# Nanobody mutations against a DNA ligase D phosphoesterase domain protein

The target is DNA ligase D 3'-phosphoesterase domain-containing protein.

Target sequence: MARARFVVHEHAARRAGLHYDLRIEMDGVLKDWAFRKPPPIEPGVKRYGVQQEDHDLSWLDFEGEIKEGYGAGTMKIWDKGEYELLEMDKEKMVLRLYGSKLRGRYILLRFKDGWLFFKTGV

Starting nanobody, numbered sequentially along its chain: QVQLVESGGGLVQAGGSLRLSCAASGFTFSDYSMAWYRQAPGKEREWVAAISSKGDITRYADSVKGRFTISRDNAKNTVYLQMNSLKPEDTAVYYCNVAAKSGSRGYEEYWGQGTQVTVSA

The two are predicted to dock like this:
Amino acid sequence: MARARFVVHEHAARRAGLHYDLRIEMDGVLKDWAFRKPPPIEPGVKRYGVQQEDHDLSWLDFEGEIKEGYGAGTMKIWDKGEYELLEMDKEKMVLRLYGSKLRGRYILLRFKDGWLFFKTGV
Amino acid sequence: QVQLVESGGGLVQAGGSLRLSCAASGFTFSDYSMAWYRQAPGKEREWVAAISSKGDITRYADSVKGRFTISRDNAKNTVYLQMNSLKPEDTAVYYCNVAAKSGSRGYEEYWGQGTQVTVSA
Repeated sequence: MARARFVVHEHAARRAGLHYDLRIEMDGVLKDWAFRKPPPIEPGVKRYGVQQEDHDLSWLDFEGEIKEGYGAGTMKIWDKGEYELLEMDKEKMVLRLYGSKLRGRYILLRFKDGWLFFKTGV
Repeated sequence: QVQLVESGGGLVQAGGSLRLSCAASGFTFSDYSMAWYRQAPGKEREWVAAISSKGDITRYADSVKGRFTISRDNAKNTVYLQMNSLKPEDTAVYYCNVAAKSGSRGYEEYWGQGTQVTVSA
């Protein structure tokens, strides 16, 4: 199975505050979710977040200062790597992540007006 | 309560075929994607195949691609795994899996008890 790339950015935004952007390469763009806390490294914790607009693939390696606009602040890579897509549906994606921090089986699951992101114990 | 019951396993010679079934109950089957996993003795459970809720998207592990076909019948609440050109390395217990919403807790994952597939040389 071909692997695709992912990145998690730690975004210290001056207006919105600290949050974490999960970005996964899919269909030539980055699909994007914002979370107020770091993605879980261990099972038992679910993060709630909001899917955002697709981003250009150039964001995969981006680090630096965003000088102007609502998102002004600093952006650092918190984790990155490859992933395998195991399940895909409109309400759920199951991923195997091969990052430095995020390793193993993870689920993105549609929940209320957003998404849950969490590591499974399997 | 959610139940997943696999069937169709057995002993088969290399090159042969088997068709596994997973009967599902206790949830709205047509709302959720389904997957097959397998576990050989002494190894970790590994993903084999998955199918979307409508059946229009399928995915396979590289080790089974071209030999196994996942399908579903939403009228019968059943997911299938057609296994062709079987090899000794396909020997494992095969498990059906679903992750579905469960009340106020938001999410639970369910597994069947599994069905044994043994492929002899």

Nothing here has been measured in an experiment: all structures and effects on binding are a model's predictions.

## S53N

What happens when serine 53 in the nanobody's CDR2 becomes asparagine?

Predicted affinity is lower, so the starting nanobody remains the parent sequence. S53 hydrogen-bonds to target D89 through both side chain and backbone. The larger amide may fit poorly there, but the mutant cannot be placed reliably on the target.

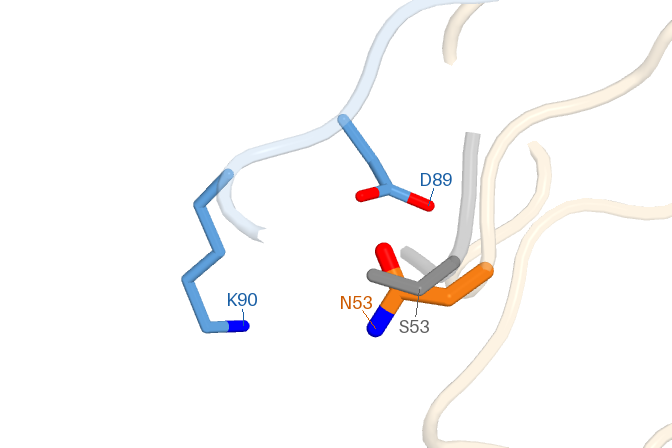
S53N near target D89 and K90, with the old side chain gray, the new one orange and target residues blue. Here and below, any dashes link polar atoms that lie close in one sampled model; the text follows the consensus of the predictions, so the two can differ.

## E109A

How does the design fare with alanine in place of E109 in CDR3?

It underperforms badly in silico and is dropped. E109 forms a salt bridge with target R105, which alanine cannot supply. The mutant's binding mode is uncertain, but the missing charge pair is a likely cause.

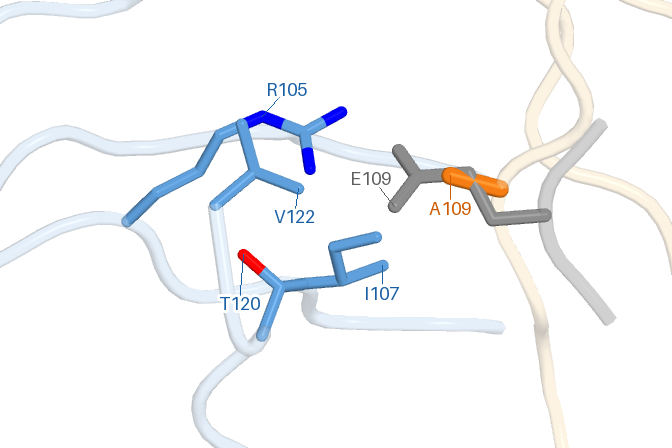
E109A laid onto the parent's pose, with target R105, I107, T120 and V122.

## R59F

What does phenylalanine do at CDR2 position 59?

It gives a much lower predicted affinity, and arginine stays. R59 rests against target L85 and hydrogen-bonds to its backbone. A rigid, nonpolar ring may be a poor substitute for that flexible chain, although there is no dependable model of the complex to confirm this.

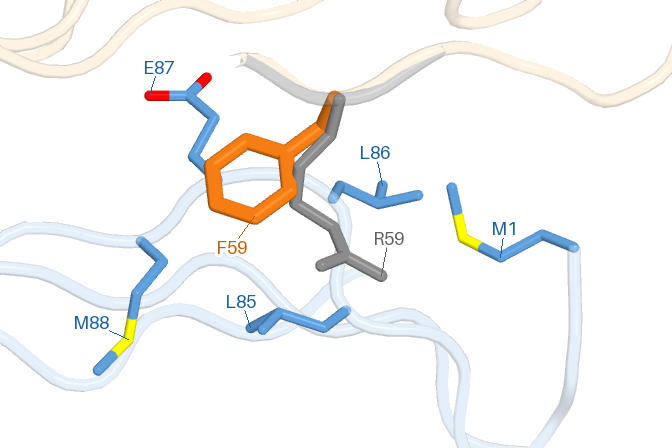
R59F laid onto the parent's pose, with target M1 and L85 through M88.

## Y107S

What follows from changing Y107 in CDR3 to serine?

The design underperforms the parent sequence by a wide margin in silico and is set aside. Y107 lies against target K46, L109 and F118, whereas the mutant finds no convincing placement. Serine is probably too small to cover this largely hydrophobic patch.

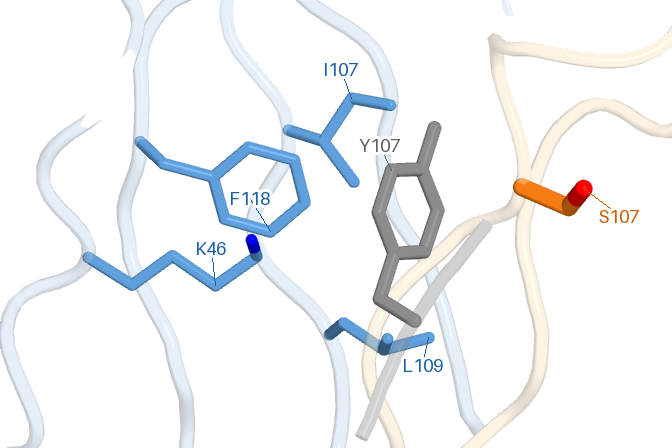
Y107S laid onto the parent's pose, with target K46, L109 and F118.

## S52N

How does asparagine compare with serine at CDR2 position 52?

Predicted affinity is about the same, and the parent sequence stands. S52 only grazes target M88 and D89, while N52 settles against D89. That gain may be offset elsewhere, as binder R59 loses its hydrogen bond to target L85 and binder Y107 loses contact with target F118.

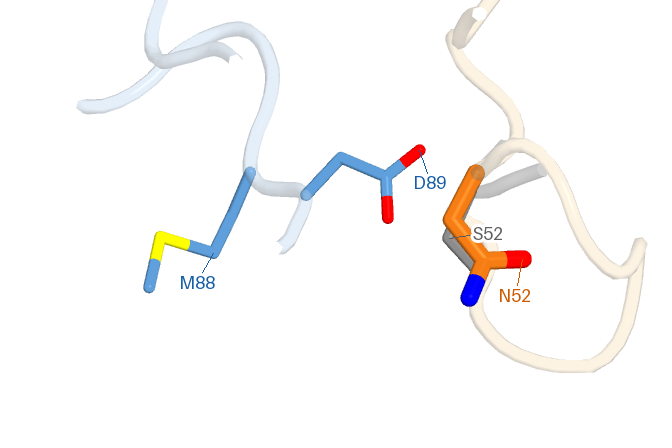
S52N beside target M88 and D89.

## A99L

What is the effect of leucine at CDR3 position 99?

Predicted affinity is much higher, and this design becomes the parent sequence. Leucine keeps the backbone hydrogen bond that A99 makes to target K92 and adds packing against K92, I107 and L109. Burying this nonpolar surface plausibly drives the gain.

Binder Y107 also picks up packing and a hydrogen bond with target E91. Binder S53 and R59 give up their hydrogen bonds to target D89 and L85, so those appear dispensable here.

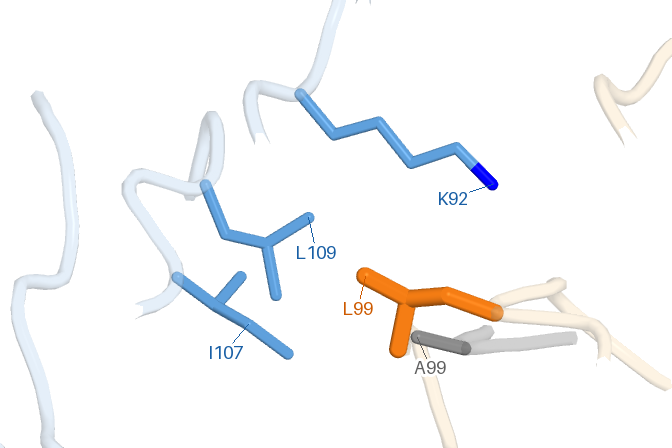
A99L among target K92, I107 and L109.

## Y107W

With L99 in place, how does tryptophan fare at binder position 107?

It outperforms tyrosine in silico and is carried forward. W107 still lies against target E91 and L109, reaches K92 as well, and trades the hydrogen bond to E91 for one to the R110 backbone. The broader indole and its NH donor seem to suit this surface. Binder S33 also gains backbone hydrogen bonds to target D89 and K92.

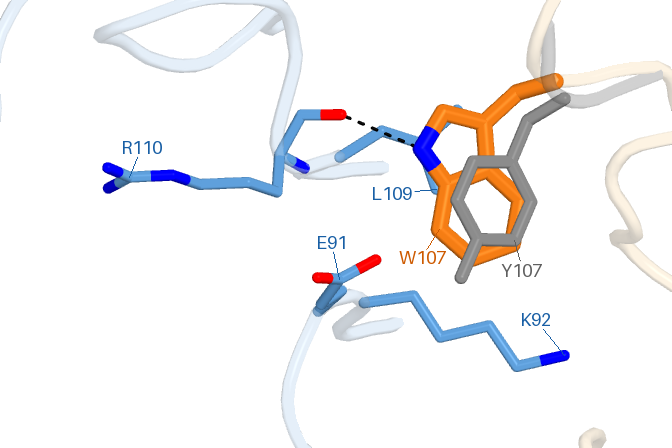
Y107W with target E91, K92, L109 and R110.

## S53T

What does threonine change at CDR2 position 53?

The design is level with the parent sequence in silico and is not adopted. In this parent S53 only brushes target D89, and T53 makes no lasting contact, so there is probably little to lose. Binder L99 regains contact with target L109 without evident benefit.

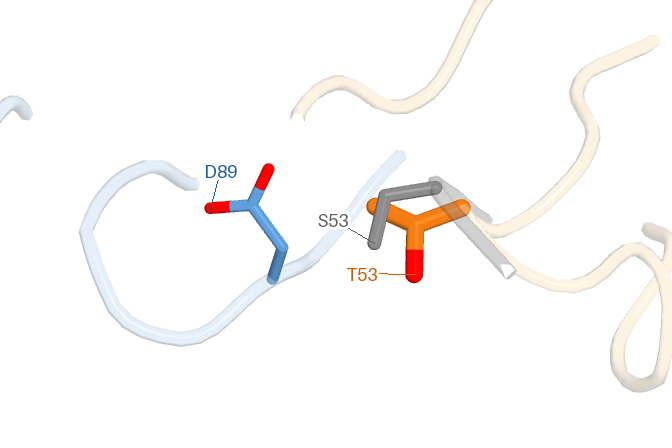
S53T near target D89.

## A50S

What comes of adding a hydroxyl at CDR2 position 50?

Predicted affinity is higher, so S50 joins the parent sequence. Like alanine, serine sits against target E87, but it also hydrogen-bonds to the backbone of target L86. The binder's framework W47 gains a bond to that backbone too. A small polar group appears well suited to the exposed backbone of this strand.

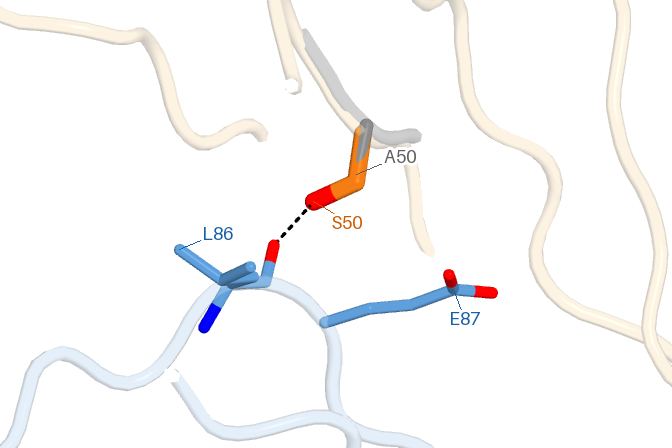
A50S beside target L86 and E87.

## L99I

How does isoleucine compare with its isomer leucine at binder position 99?

Isoleucine outperforms it in silico and is kept. In the current parent, L99 contacts target K92 and I107. I99 retains these contacts and the backbone hydrogen bond to K92, and also engages target L109. Branching closer to the backbone may fit the patch better, even though binder W107 loses its contact with K92.

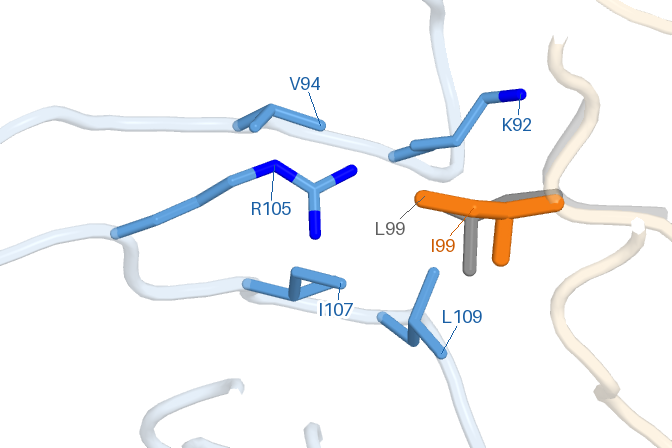
L99I among target K92, V94, R105, I107 and L109.

## S33P

What happens with proline at CDR1 position 33?

Predicted affinity is far lower, and the parent sequence is unchanged. S33 nestles against target E87 and D89, hydrogen-bonding to E87 and K92 through its side chain and to D89 and K92 through its backbone. Proline touches the same residues but, lacking a hydroxyl and a backbone NH, makes none of those bonds, which likely explains the drop.

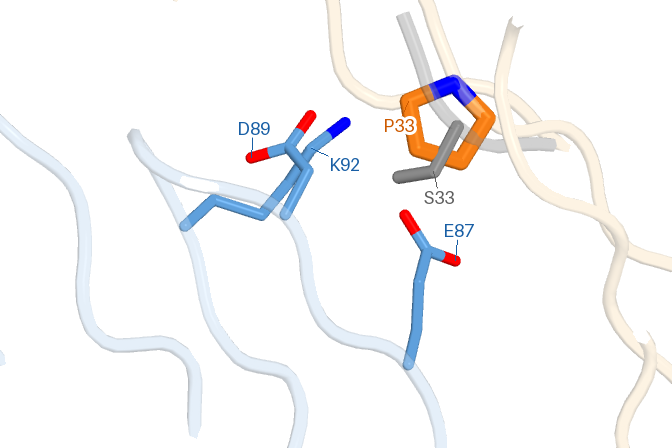
S33P with target E87, D89 and K92.

## S33Y

How does tyrosine, which also carries a hydroxyl, do at the same position?

This design underperforms severely in silico and is discarded. Y33 contacts target E87 and M88 and hydrogen-bonds to the M88 backbone, but serine's network is gone and the nanobody shifts on the target. Binder W47, S50 and S53 lose interactions as well, suggesting that the ring is too bulky.

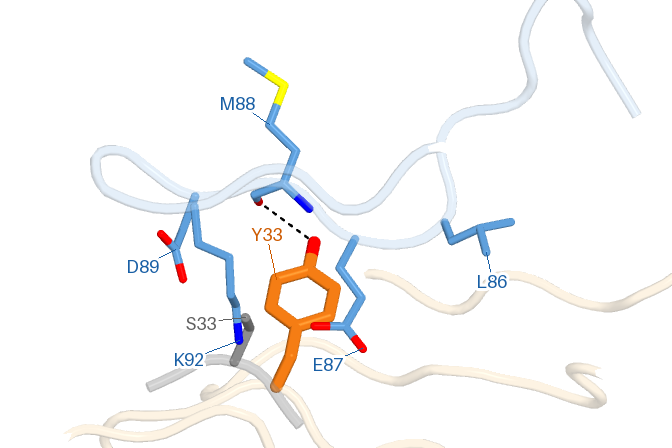
S33Y with target L86 through D89 and K92.

## R59S

What results from shortening binder R59 to serine?

Predicted affinity is lower, so arginine is retained. R59 now only leans on target L85, and S59 loses that contact while merely skimming target M1 and L86. Binder D62 also ends up near the like-charged target E84. Arginine may therefore offer both reach and charge balance.

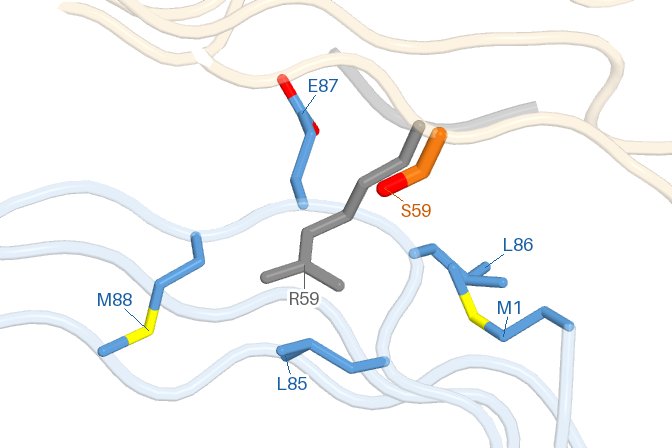
R59S near target M1 and L85 through M88.

## S52D

How does the design respond to a negative charge at binder position 52?

It performs about as well as the parent sequence in silico, and serine stays. Either residue makes only glancing contact with target M88 and D89, so the carboxylate is probably too peripheral for repulsion to matter.

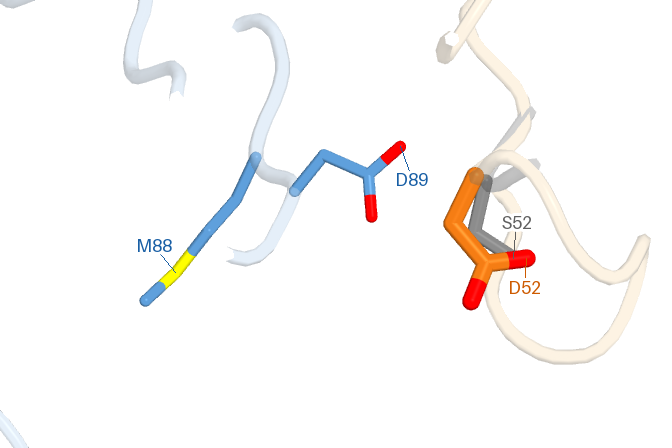
S52D beside target M88 and D89.

## S33Q

What does the flexible, polar glutamine do at binder position 33?

It leaves predicted affinity much lower and is rejected. Q33 hydrogen-bonds to the backbone of target M88 in place of serine's bonds to E87, D89 and K92. Binder W47, S50 and S53 again lose interactions. Polarity alone seems insufficient without serine's small size.

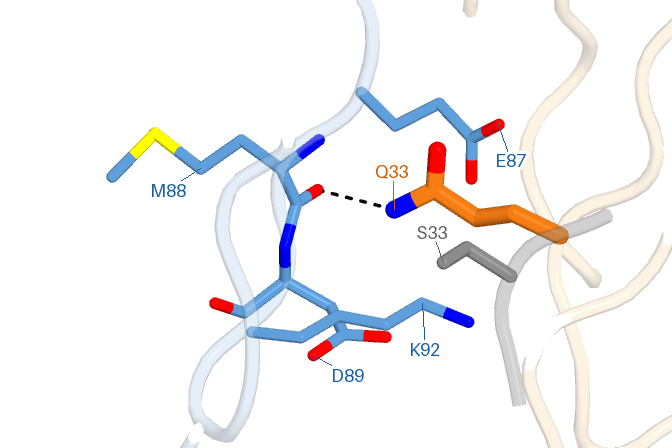
S33Q with target E87, M88, D89 and K92.

## S50N

What is the outcome when binder S50 becomes asparagine?

The design underperforms sharply in silico, so S50 remains. N50 presses against target L86 and E87, but neither it nor binder W47 hydrogen-bonds to the L86 backbone. Binder S33 also loses its packing against target E87 and D89. The amide probably crowds a closely fitted region.

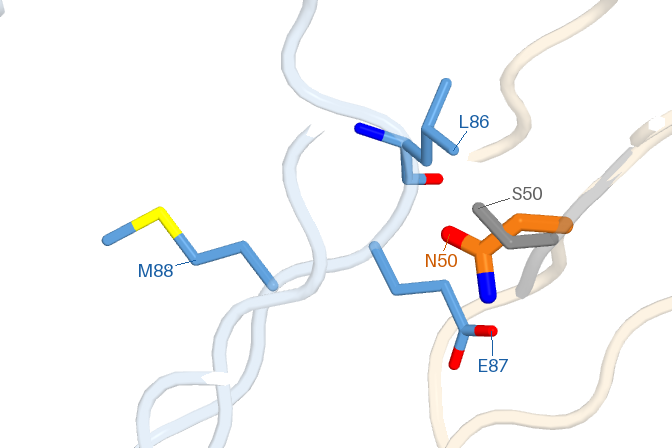
S50N beside target L86, E87 and M88.

## M34N

What about asparagine in place of M34 in CDR1?

Predicted affinity is essentially unchanged, and the mutation is not kept. Both residues scarcely reach target E87, consistent with a position that contributes little to the interface.

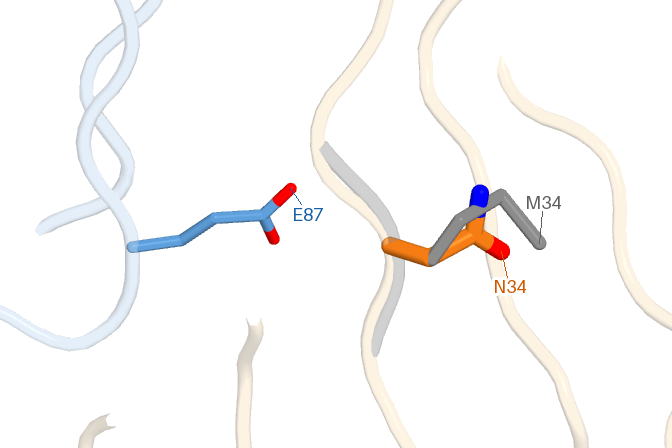
M34N near target E87.

## S52N

How does this mutation fare now that the parent sequence carries S50, I99 and W107?

Once more it roughly matches the parent in silico and is left out. This time N52, like S52, stays at the fringe of target M88 and D89, with no firm contact gained or lost.

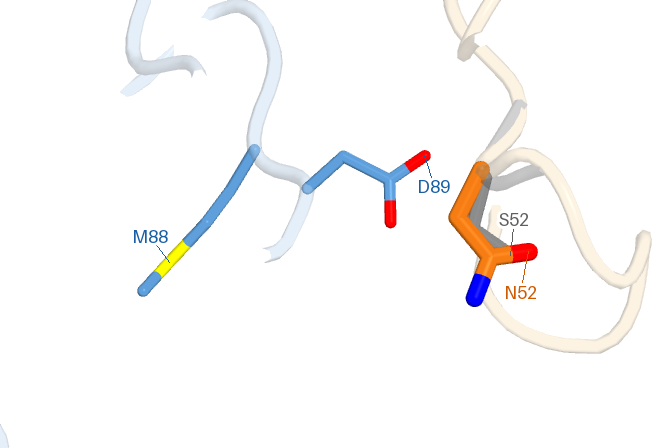
S52N with target M88 and D89.

## A50S+L99I+Y107W

The best design carries A50S+A99I+Y107W relative to the starting nanobody, reaching I99 by way of leucine. Its predicted affinity is far higher than at the start, and its interface is modelled with confidence.

Final sequence: QVQLVESGGGLVQAGGSLRLSCAASGFTFSDYSMAWYRQAPGKEREWVASISSKGDITRYADSVKGRFTISRDNAKNTVYLQMNSLKPEDTAVYYCNVIAKSGSRGWEEYWGQGTQVTVSA

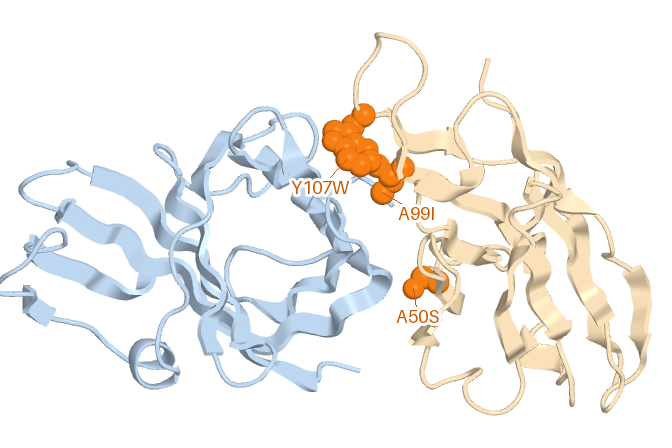
The final complex, with the target pale blue, the binder pale orange and the side chains that differ from the start as orange spheres.

The predictions favor hydrophobic coverage around target K92, I107 and L109, best supplied here by isoleucine at binder position 99 and tryptophan at 107. Along target L86 to D89, they favor small hydrogen-bonding side chains, namely serines at binder positions 33 and 50. They also favor keeping binder E109 paired with target R105 and the long binder R59 against target L85. Framework residues Y37 and W47 support the modelled interface, as does a salt bridge from binder K101 to target E91, though none is tested by mutation.

Binder positions 34 and 52 tolerate the substitutions tried, while 53 accepts threonine in a later parent but not asparagine at the start. The changes to avoid, by these predictions, are proline or larger residues at 33, asparagine at 50, phenylalanine or serine at 59, a small residue at 107 and loss of the acid at 109.